A glutamate set among hydrophobic side chains marked the site on the target, LptC from Bacteroidota, a periplasmic protein of the lipopolysaccharide export machinery.

Target sequence: MIRAFWVSMVLLLAAGCKNDLAEIEALNEQLRVDVETAKEVEILYSDSAQVRVRVTGPTMLYHLNRSEPEQEFPDGVNVEFFGPDGEVTSQLTALYGLRRQNKKEVVVRDSVVWKSVEGDTLETEELFWDERREKIYSNKFVVITRPDEVIYGHGFEADQDFSYSRINAIEGRIKVDNPDKQDNP

Starting minibinder, 65 residues: MIIKLNLGKYRVIIDDPDLVPFPRRYNGKDYLIIYNENGKIIKVYTEEEIKEKKKSDKIIIELLD

Folding the sequences together gives this model.
Amino acid sequence: MIRAFWVSMVLLLAAGCKNDLAEIEALNEQLRVDVETAKEVEILYSDSAQVRVRVTGPTMLYHLNRSEPEQEFPDGVNVEFFGPDGEVTSQLTALYGLRRQNKKEVVVRDSVVWKSVEGDTLETEELFWDERREKIYSNKFVVITRPDEVIYGHGFEADQDFSYSRINAIEGRIKVDNPDKQDNP
Amino acid sequence: MIIKLNLGKYRVIIDDPDLVPFPRRYNGKDYLIIYNENGKIIKVYTEEEIKEKKKSDKIIIELLD
Repeated sequence: MIRAFWVSMVLLLAAGCKNDLAEIEALNEQLRVDVETAKEVEILYSDSAQVRVRVTGPTMLYHLNRSEPEQEFPDGVNVEFFGPDGEVTSQLTALYGLRRQNKKEVVVRDSVVWKSVEGDTLETEELFWDERREKIYSNKFVVITRPDEVIYGHGFEADQDFSYSRINAIEGRIKVDNPDKQDNP
Repeated sequence: MIIKLNLGKYRVIIDDPDLVPFPRRYNGKDYLIIYNENGKIIKVYTEEEIKEKKKSDKIIIELLD
């Protein structure tokens, strides 16, 4: 009676352990892919129970087979930045986006437009979001349109909410409160 | 930082910014795959585990619909 119970327990334990491990390893191999695809993506970045950033796009490709995995938005990307009161403070749109996982860096390209709720608009061909520093920057030509002026130059740097910004090398400034002067040099 | 993702019929809440969840259907069964920062699979939740588990140290899975 005791011997039969003891043998049954040992046999049960040995069989269970070996089969489970082999099946898990085989499943992981069968599930491996180089690229994951998601449609109609919405990603919310929150801090202290408050949404800070909302990222949306029609298509996201997650590239997995390298030392630097990448989240790619080949069909456009929209990014909304939120202030401490939970209101949107700025919006970024582009026709292409790429997030490098290990660097915590986003690059957006092609028809890049960044608009603040204060009425400022930035246009460029390429813009970076440094997630660690919470900074937006460009090393390219930028045009900033404000209600009363247009400023252009190379290099741009701002906080995520557009509360601080600068053009690194201003190349020109056009006042728009007197547009006839701009048209008649 | 808490990342919330809507992935089809799942909402996945991850309290680790280096982990990325993805649903996968394979041989007629649903899985939830967790990738690390290097794109390697570190955890796979089976369909049964998804339906029964609402907790882990860093991952909460909610079924939508």

That glutamate, target Glu36, began in contact with binder Phe22, Arg24 and Tyr35, while the binder's first strand lay along target Ile43 to Ser46. Nothing was tested at the bench: all structures and outcomes were computed predictions. Each design was made from, and compared with, the incumbent, the best binder so far.

## Design 1: position 6

Changing Asn6 to Ser left the ranking about level, and the incumbent stayed. This first-strand asparagine had only grazed target Glu42 and serine found no lasting partner, so little seemed to be at stake.

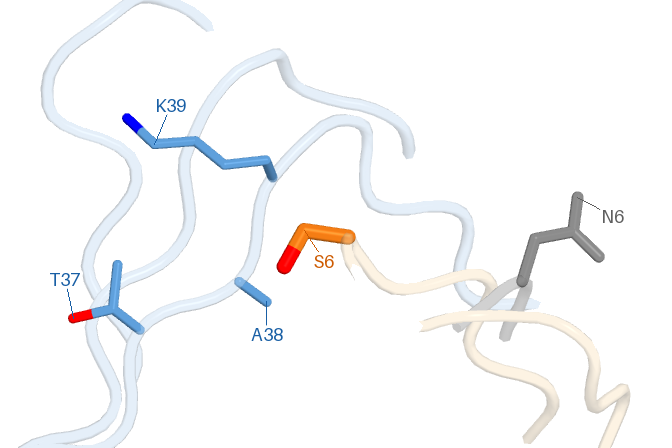
Asn6 (gray) to Ser (orange) near target Thr37, Ala38 and Lys39 (blue), with the old binder overlaid on the new pose. Here and below, any dashes link polar atoms that lie close in one sampled model; the text goes by what most predictions agree on, which may be fewer bonds.

## Design 2: position 4

Lys4 to Trp ranked far better and became the incumbent. Lysine had merely brushed target Glu42 to Leu44, whereas tryptophan rested against target Ile43 and Met60. Binder Met1 and Ile3 also gained backbone hydrogen bonds with target Ser46 and Leu44. The broad ring probably covered a hydrophobic patch and steadied the strand pairing.

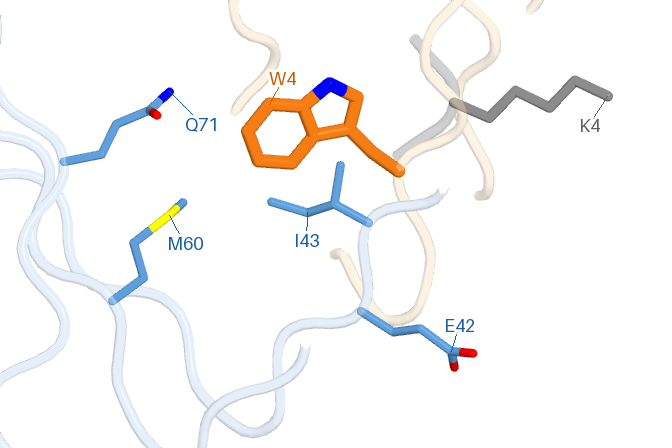
Lys4 to Trp beside target Glu42, Ile43, Met60 and Gln71.

## Design 3: positions 3, 7 and 22

Together, Ile3 to Val, Leu7 to Glu and Phe22 to Ile ranked worse and were dropped. Binder Val3 still paired with target Leu44, and Glu7 only skimmed target Lys39 and Glu40. On the binder's third strand, Ile22 kept target Glu36 and Tyr62 but lost Thr37, Ala38 and Met60. Its shorter reach was a plausible cause, though never isolated.

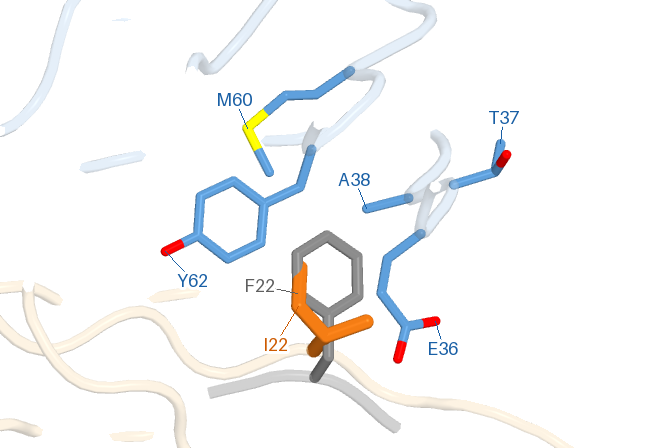
Phe22 to Ile with target Glu36, Thr37, Ala38, Met60 and Tyr62.

## Design 4: positions 22, 26 and 37

A design combining Phe22 to Ile, Tyr26 to Phe and Glu37 to His ranked far worse. In the incumbent, binder Phe22 had covered the patch around target Met60, Tyr26 had touched target Leu31, and Glu37 had hydrogen-bonded to target Asn102. The variant could not be placed reliably, leaving the cause unresolved.

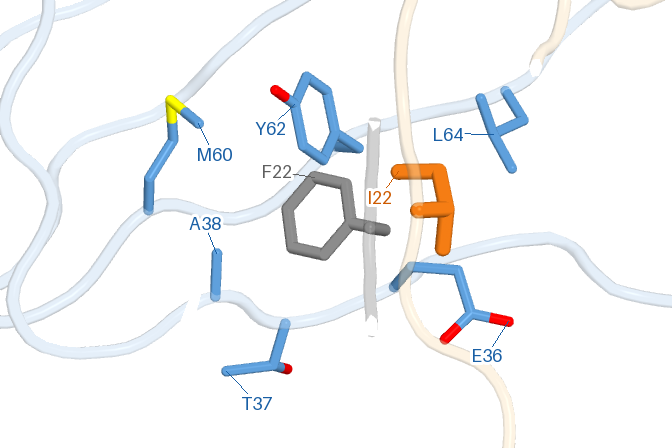
Phe22 to Ile with target Glu36, Ala38, Met60, Tyr62 and Leu64.

## Design 5: position 24

With Arg24 to Val alone, the binder ranked far worse. This third-strand arginine had formed a salt bridge with target Glu36, hydrogen-bonded to the backbone of target Leu31 and leaned on target Val33. No dependable binding mode emerged for valine, presumably because it lacked the charge and length for those interactions.

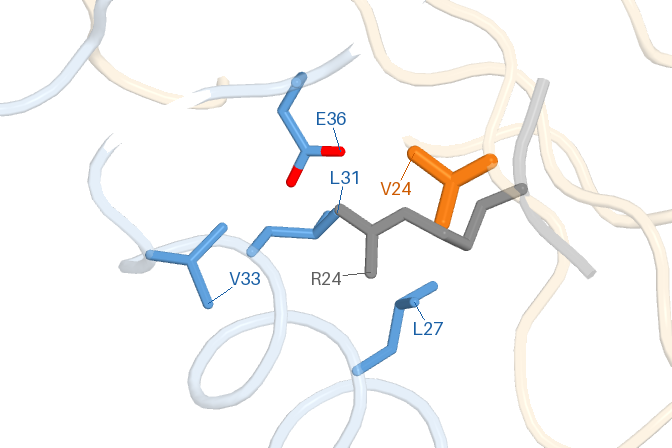
Arg24 to Val with target Leu27, Leu31, Val33 and Glu36.

## Design 6: positions 1, 4 and 5

Met1 to Gln, Trp4 to Met and Leu5 to Lys jointly ranked far worse. Binder Met1 and Leu5 had paired with the backbone of target Ser46 and Glu42, and Trp4 had covered target Ile43 and Met60. The new placement was uncertain. A less hydrophobic first strand may have been responsible, but no single change could be blamed.

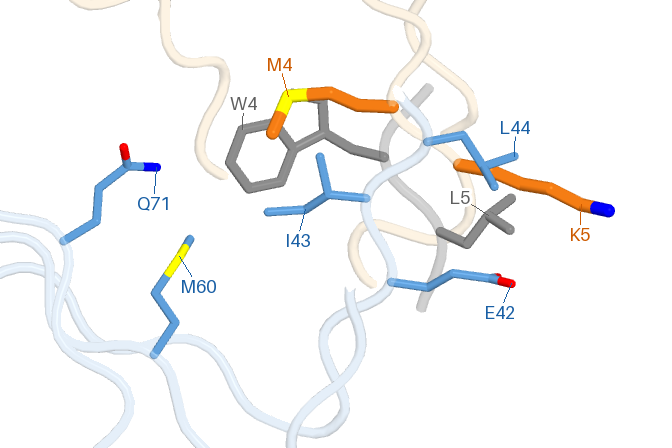
Trp4 to Met and Leu5 to Lys with target Glu42, Ile43, Leu44 and Met60.

## Design 7: positions 6, 7 and 37

The combination of Asn6 to Ile, Leu7 to Glu and Glu37 to His ranked far better, and all were carried forward. Where binder Leu7 had made no stable contact, Glu7 paired with the backbone of target Lys39 and Glu40, and its side chain hydrogen-bonded to the Lys39 backbone. Binder Ile6 and His37 gave up hydrogen bonds to target Glu40 and Asn102 for glancing contacts.

Extending the pairing into the loop probably helped. Yet Glu7 had hardly engaged in design 3, so its effect seemed to depend on the accompanying changes.

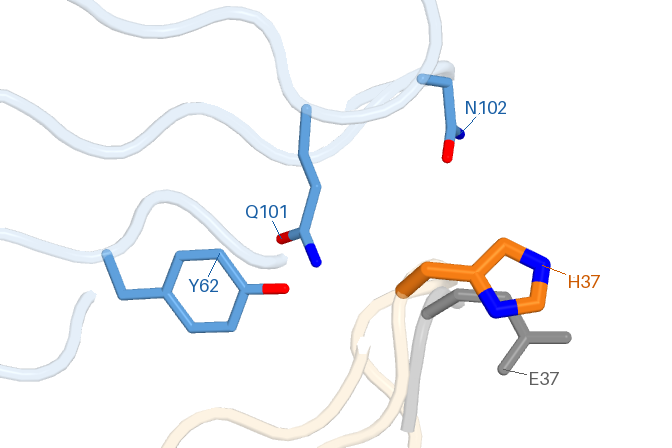
Glu37 to His near target Tyr62, Gln101 and Asn102.

## Design 8: positions 17, 24 and 33

After Pro17 to His, Arg24 to Asp and Ile33 to Asp, the design ranked far worse and had no trustworthy placement. Binder Pro17 had only brushed target Gln101, but Arg24 and Ile33 had both lain against target Leu31. Aspartates likely suited that hydrophobic surface poorly, and Asp24 could have repelled target Glu36, although these effects were not separated.

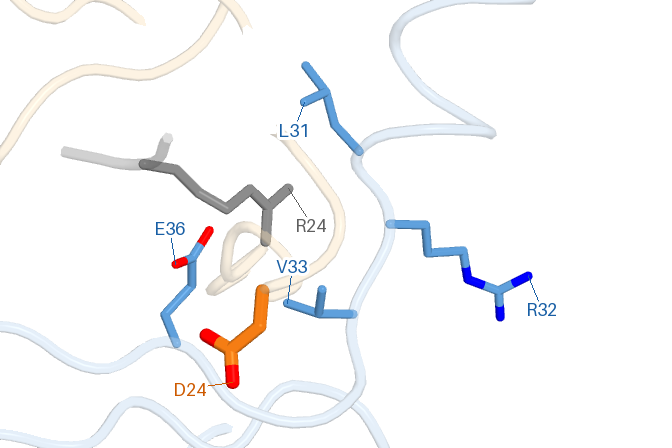
Arg24 to Asp with target Leu31, Arg32, Val33 and Glu36, the variant overlaid on the earlier pose.

## Design 9: position 22

Phe22 to Met ranked better and took over as the incumbent. Methionine reached the same target residues as the ring: Glu36, Thr37, Ala38, Met60 and Tyr62. Binder Pro23 gained contact with target Ala38, and binder Lys40 and Ile41 with target Asn28, while some packing on target Gln30 and Leu31 disappeared. A flexible chain, longer than isoleucine's, may have let the binder settle more comfortably.

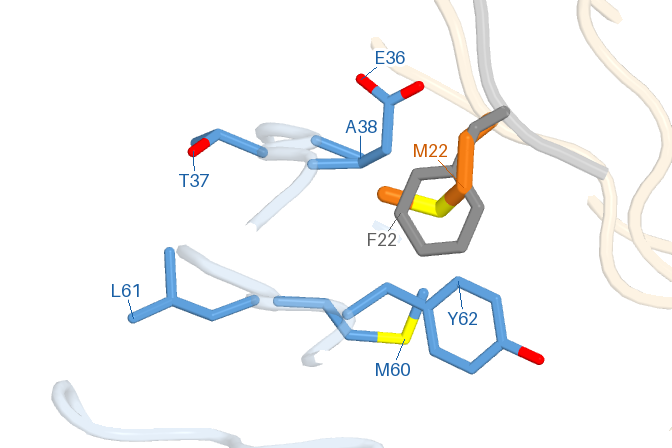
Phe22 to Met with target Glu36, Thr37, Ala38, Met60 and Tyr62.

## Design 10: positions 4, 23 and 41

Trp4 to Ala, Pro23 to Asn and Ile41 to His ranked worse as a set. The binder shifted, with Ala4 losing the packing against target Val41, Ile43 and Met60, and Asn23 only skimming target Ala38. Binder His41 retained target Asn28 and Leu31 but lost Leu27. Reduced hydrophobic coverage probably outweighed the new contacts, including a salt bridge from binder Lys29 to target Glu23.

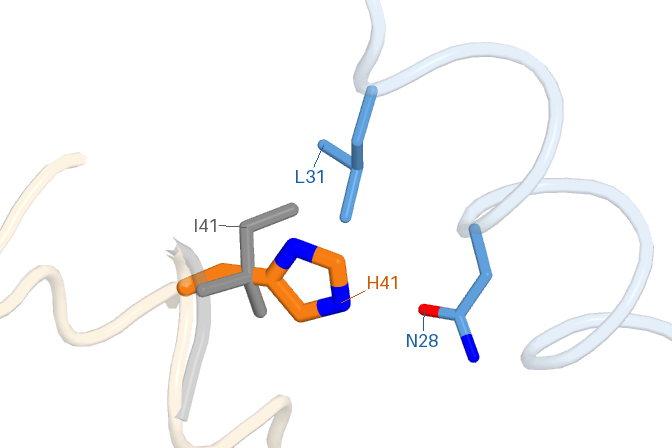
Ile41 to His beside target Asn28 and Leu31, with the old binder overlaid on the new pose.

## Design 11: position 7

Glu7 to Gln ranked on a par with the incumbent and was not adopted. Glutamine reproduced the contacts with target Lys39 and Glu40, suggesting that the negative charge was dispensable.

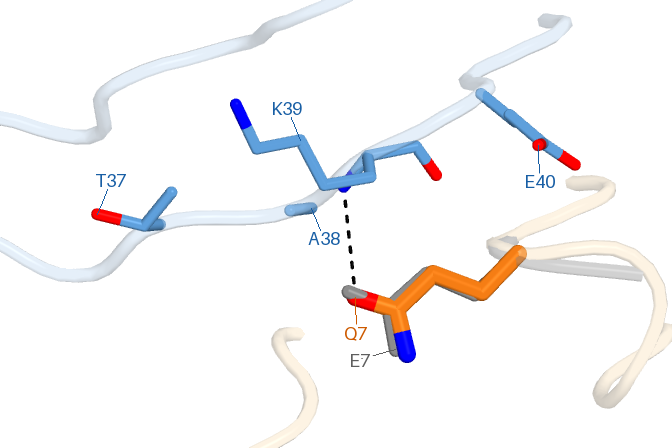
Glu7 to Gln beside target Thr37 through Glu40.

## Design 12: positions 2, 7 and 40

Changing Ile2 to Tyr, Glu7 to Tyr and Lys40 to Thr gave a design that ranked far worse. Binder Tyr2 still met target Tyr45, and Tyr7 kept the backbone pairing but lost the side-chain hydrogen bond to target Lys39. Binder Thr40 let go of target Asn28, and binder Met1 and Ile41 lost some hydrogen bonding. These losses may have added up.

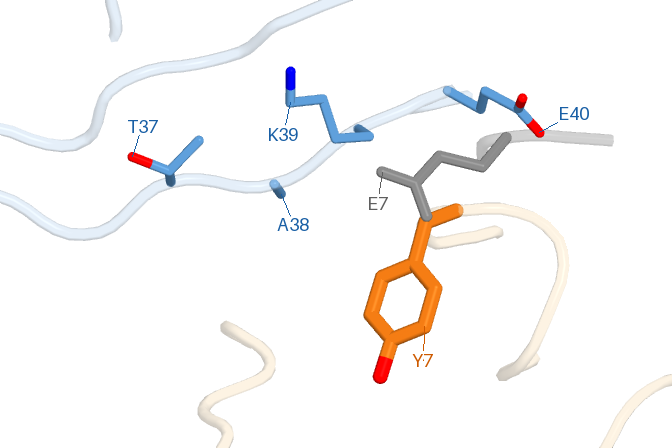
Glu7 to Tyr beside target Thr37 through Glu40.

## Design 13: position 7

On its own, Glu7 to Ile ranked far worse. Isoleucine lay against target Ala38 without the hydrogen bonds to target Lys39 and Glu40. The first strand slipped, so that binder Ile2 replaced Met1 opposite target Ser46. A branched, nonpolar side chain apparently could not secure this end of the pairing.

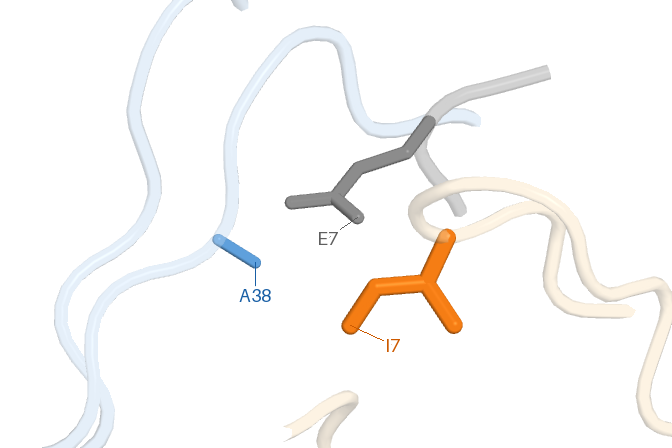
Glu7 to Ile near target Ala38, with the old binder overlaid on the new pose.

## Design 14: position 6

Ile6 to Glu ranked far worse. Isoleucine had only grazed target Ala38 to Glu40 and glutamate held nothing steadily, so direct contacts did not explain the drop. The binder moved, bringing its Ile14 alongside target Leu44. Since neutral Asn, Ser and Ile had been accommodated, a negative charge near target Glu40 and Glu42 was a possible cause.

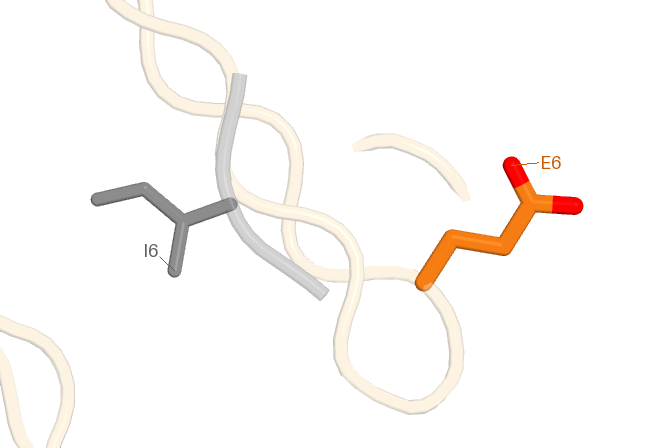
Ile6 to Glu, with the old binder overlaid on the new pose and no target residue near enough to draw.

## Design 15: position 7

The ranking scarcely moved with Glu7 to Asp, and the incumbent remained. The shorter side chain still hydrogen-bonded to the backbone of target Lys39. Backbone pairing survived there but lapsed at target Glu40, which therefore seemed the less important partner.

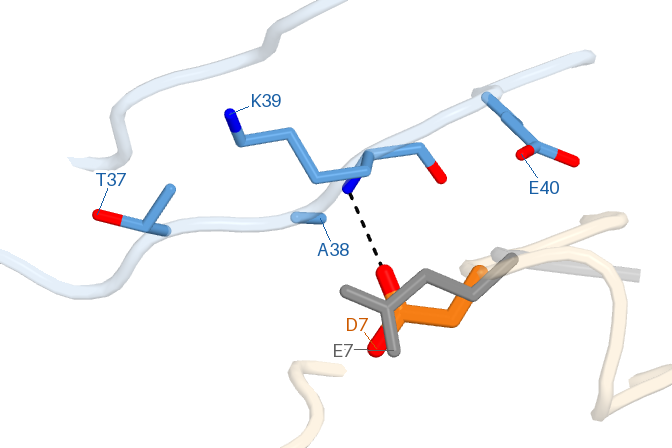
Glu7 to Asp beside target Thr37 through Glu40.

## What the predictions favored

Design 9 was the best overall and ranked far better than the start, with a confidently predicted interface. It carried Lys4 to Trp, Asn6 to Ile, Leu7 to Glu, Phe22 to Met and Glu37 to His.

Final sequence: MIIWLIEGKYRVIIDDPDLVPMPRRYNGKDYLIIYNHNGKIIKVYTEEEIKEKKKSDKIIIELLD

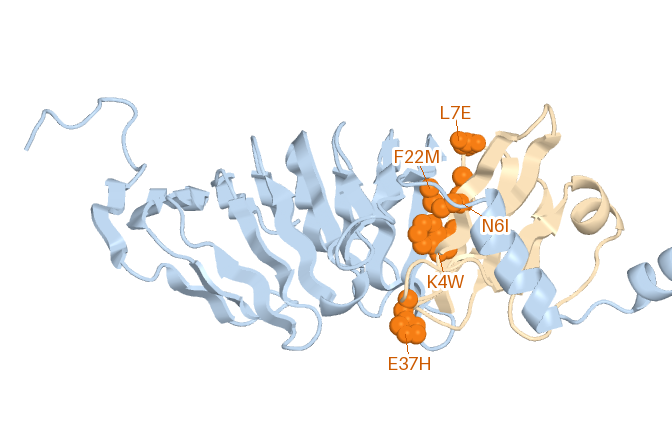
The final complex, with the target pale blue, the binder pale orange and side chains differing from the start as orange spheres.

The predictions favored a binder paired along target Lys39 to Ser46, with a large aromatic at binder position 4 covering target Val41, Ile43 and Met60. Binder position 7 suited Glu, Gln or Asp, each able to hydrogen-bond to the backbone of target Lys39. Around target Glu36, the preferred binder had a long hydrophobic side chain at 22, Met ahead of Phe, and arginine at 24. Binder Tyr35, never varied, completed that patch, while binder Ile41 covered the target helix at Leu27 to Leu31.

The clearest things to avoid were losing Arg24, isoleucine at 7 and glutamate at 6. Smaller side chains at 4 and isoleucine at 22 also looked unfavorable, though they were tried only alongside other changes.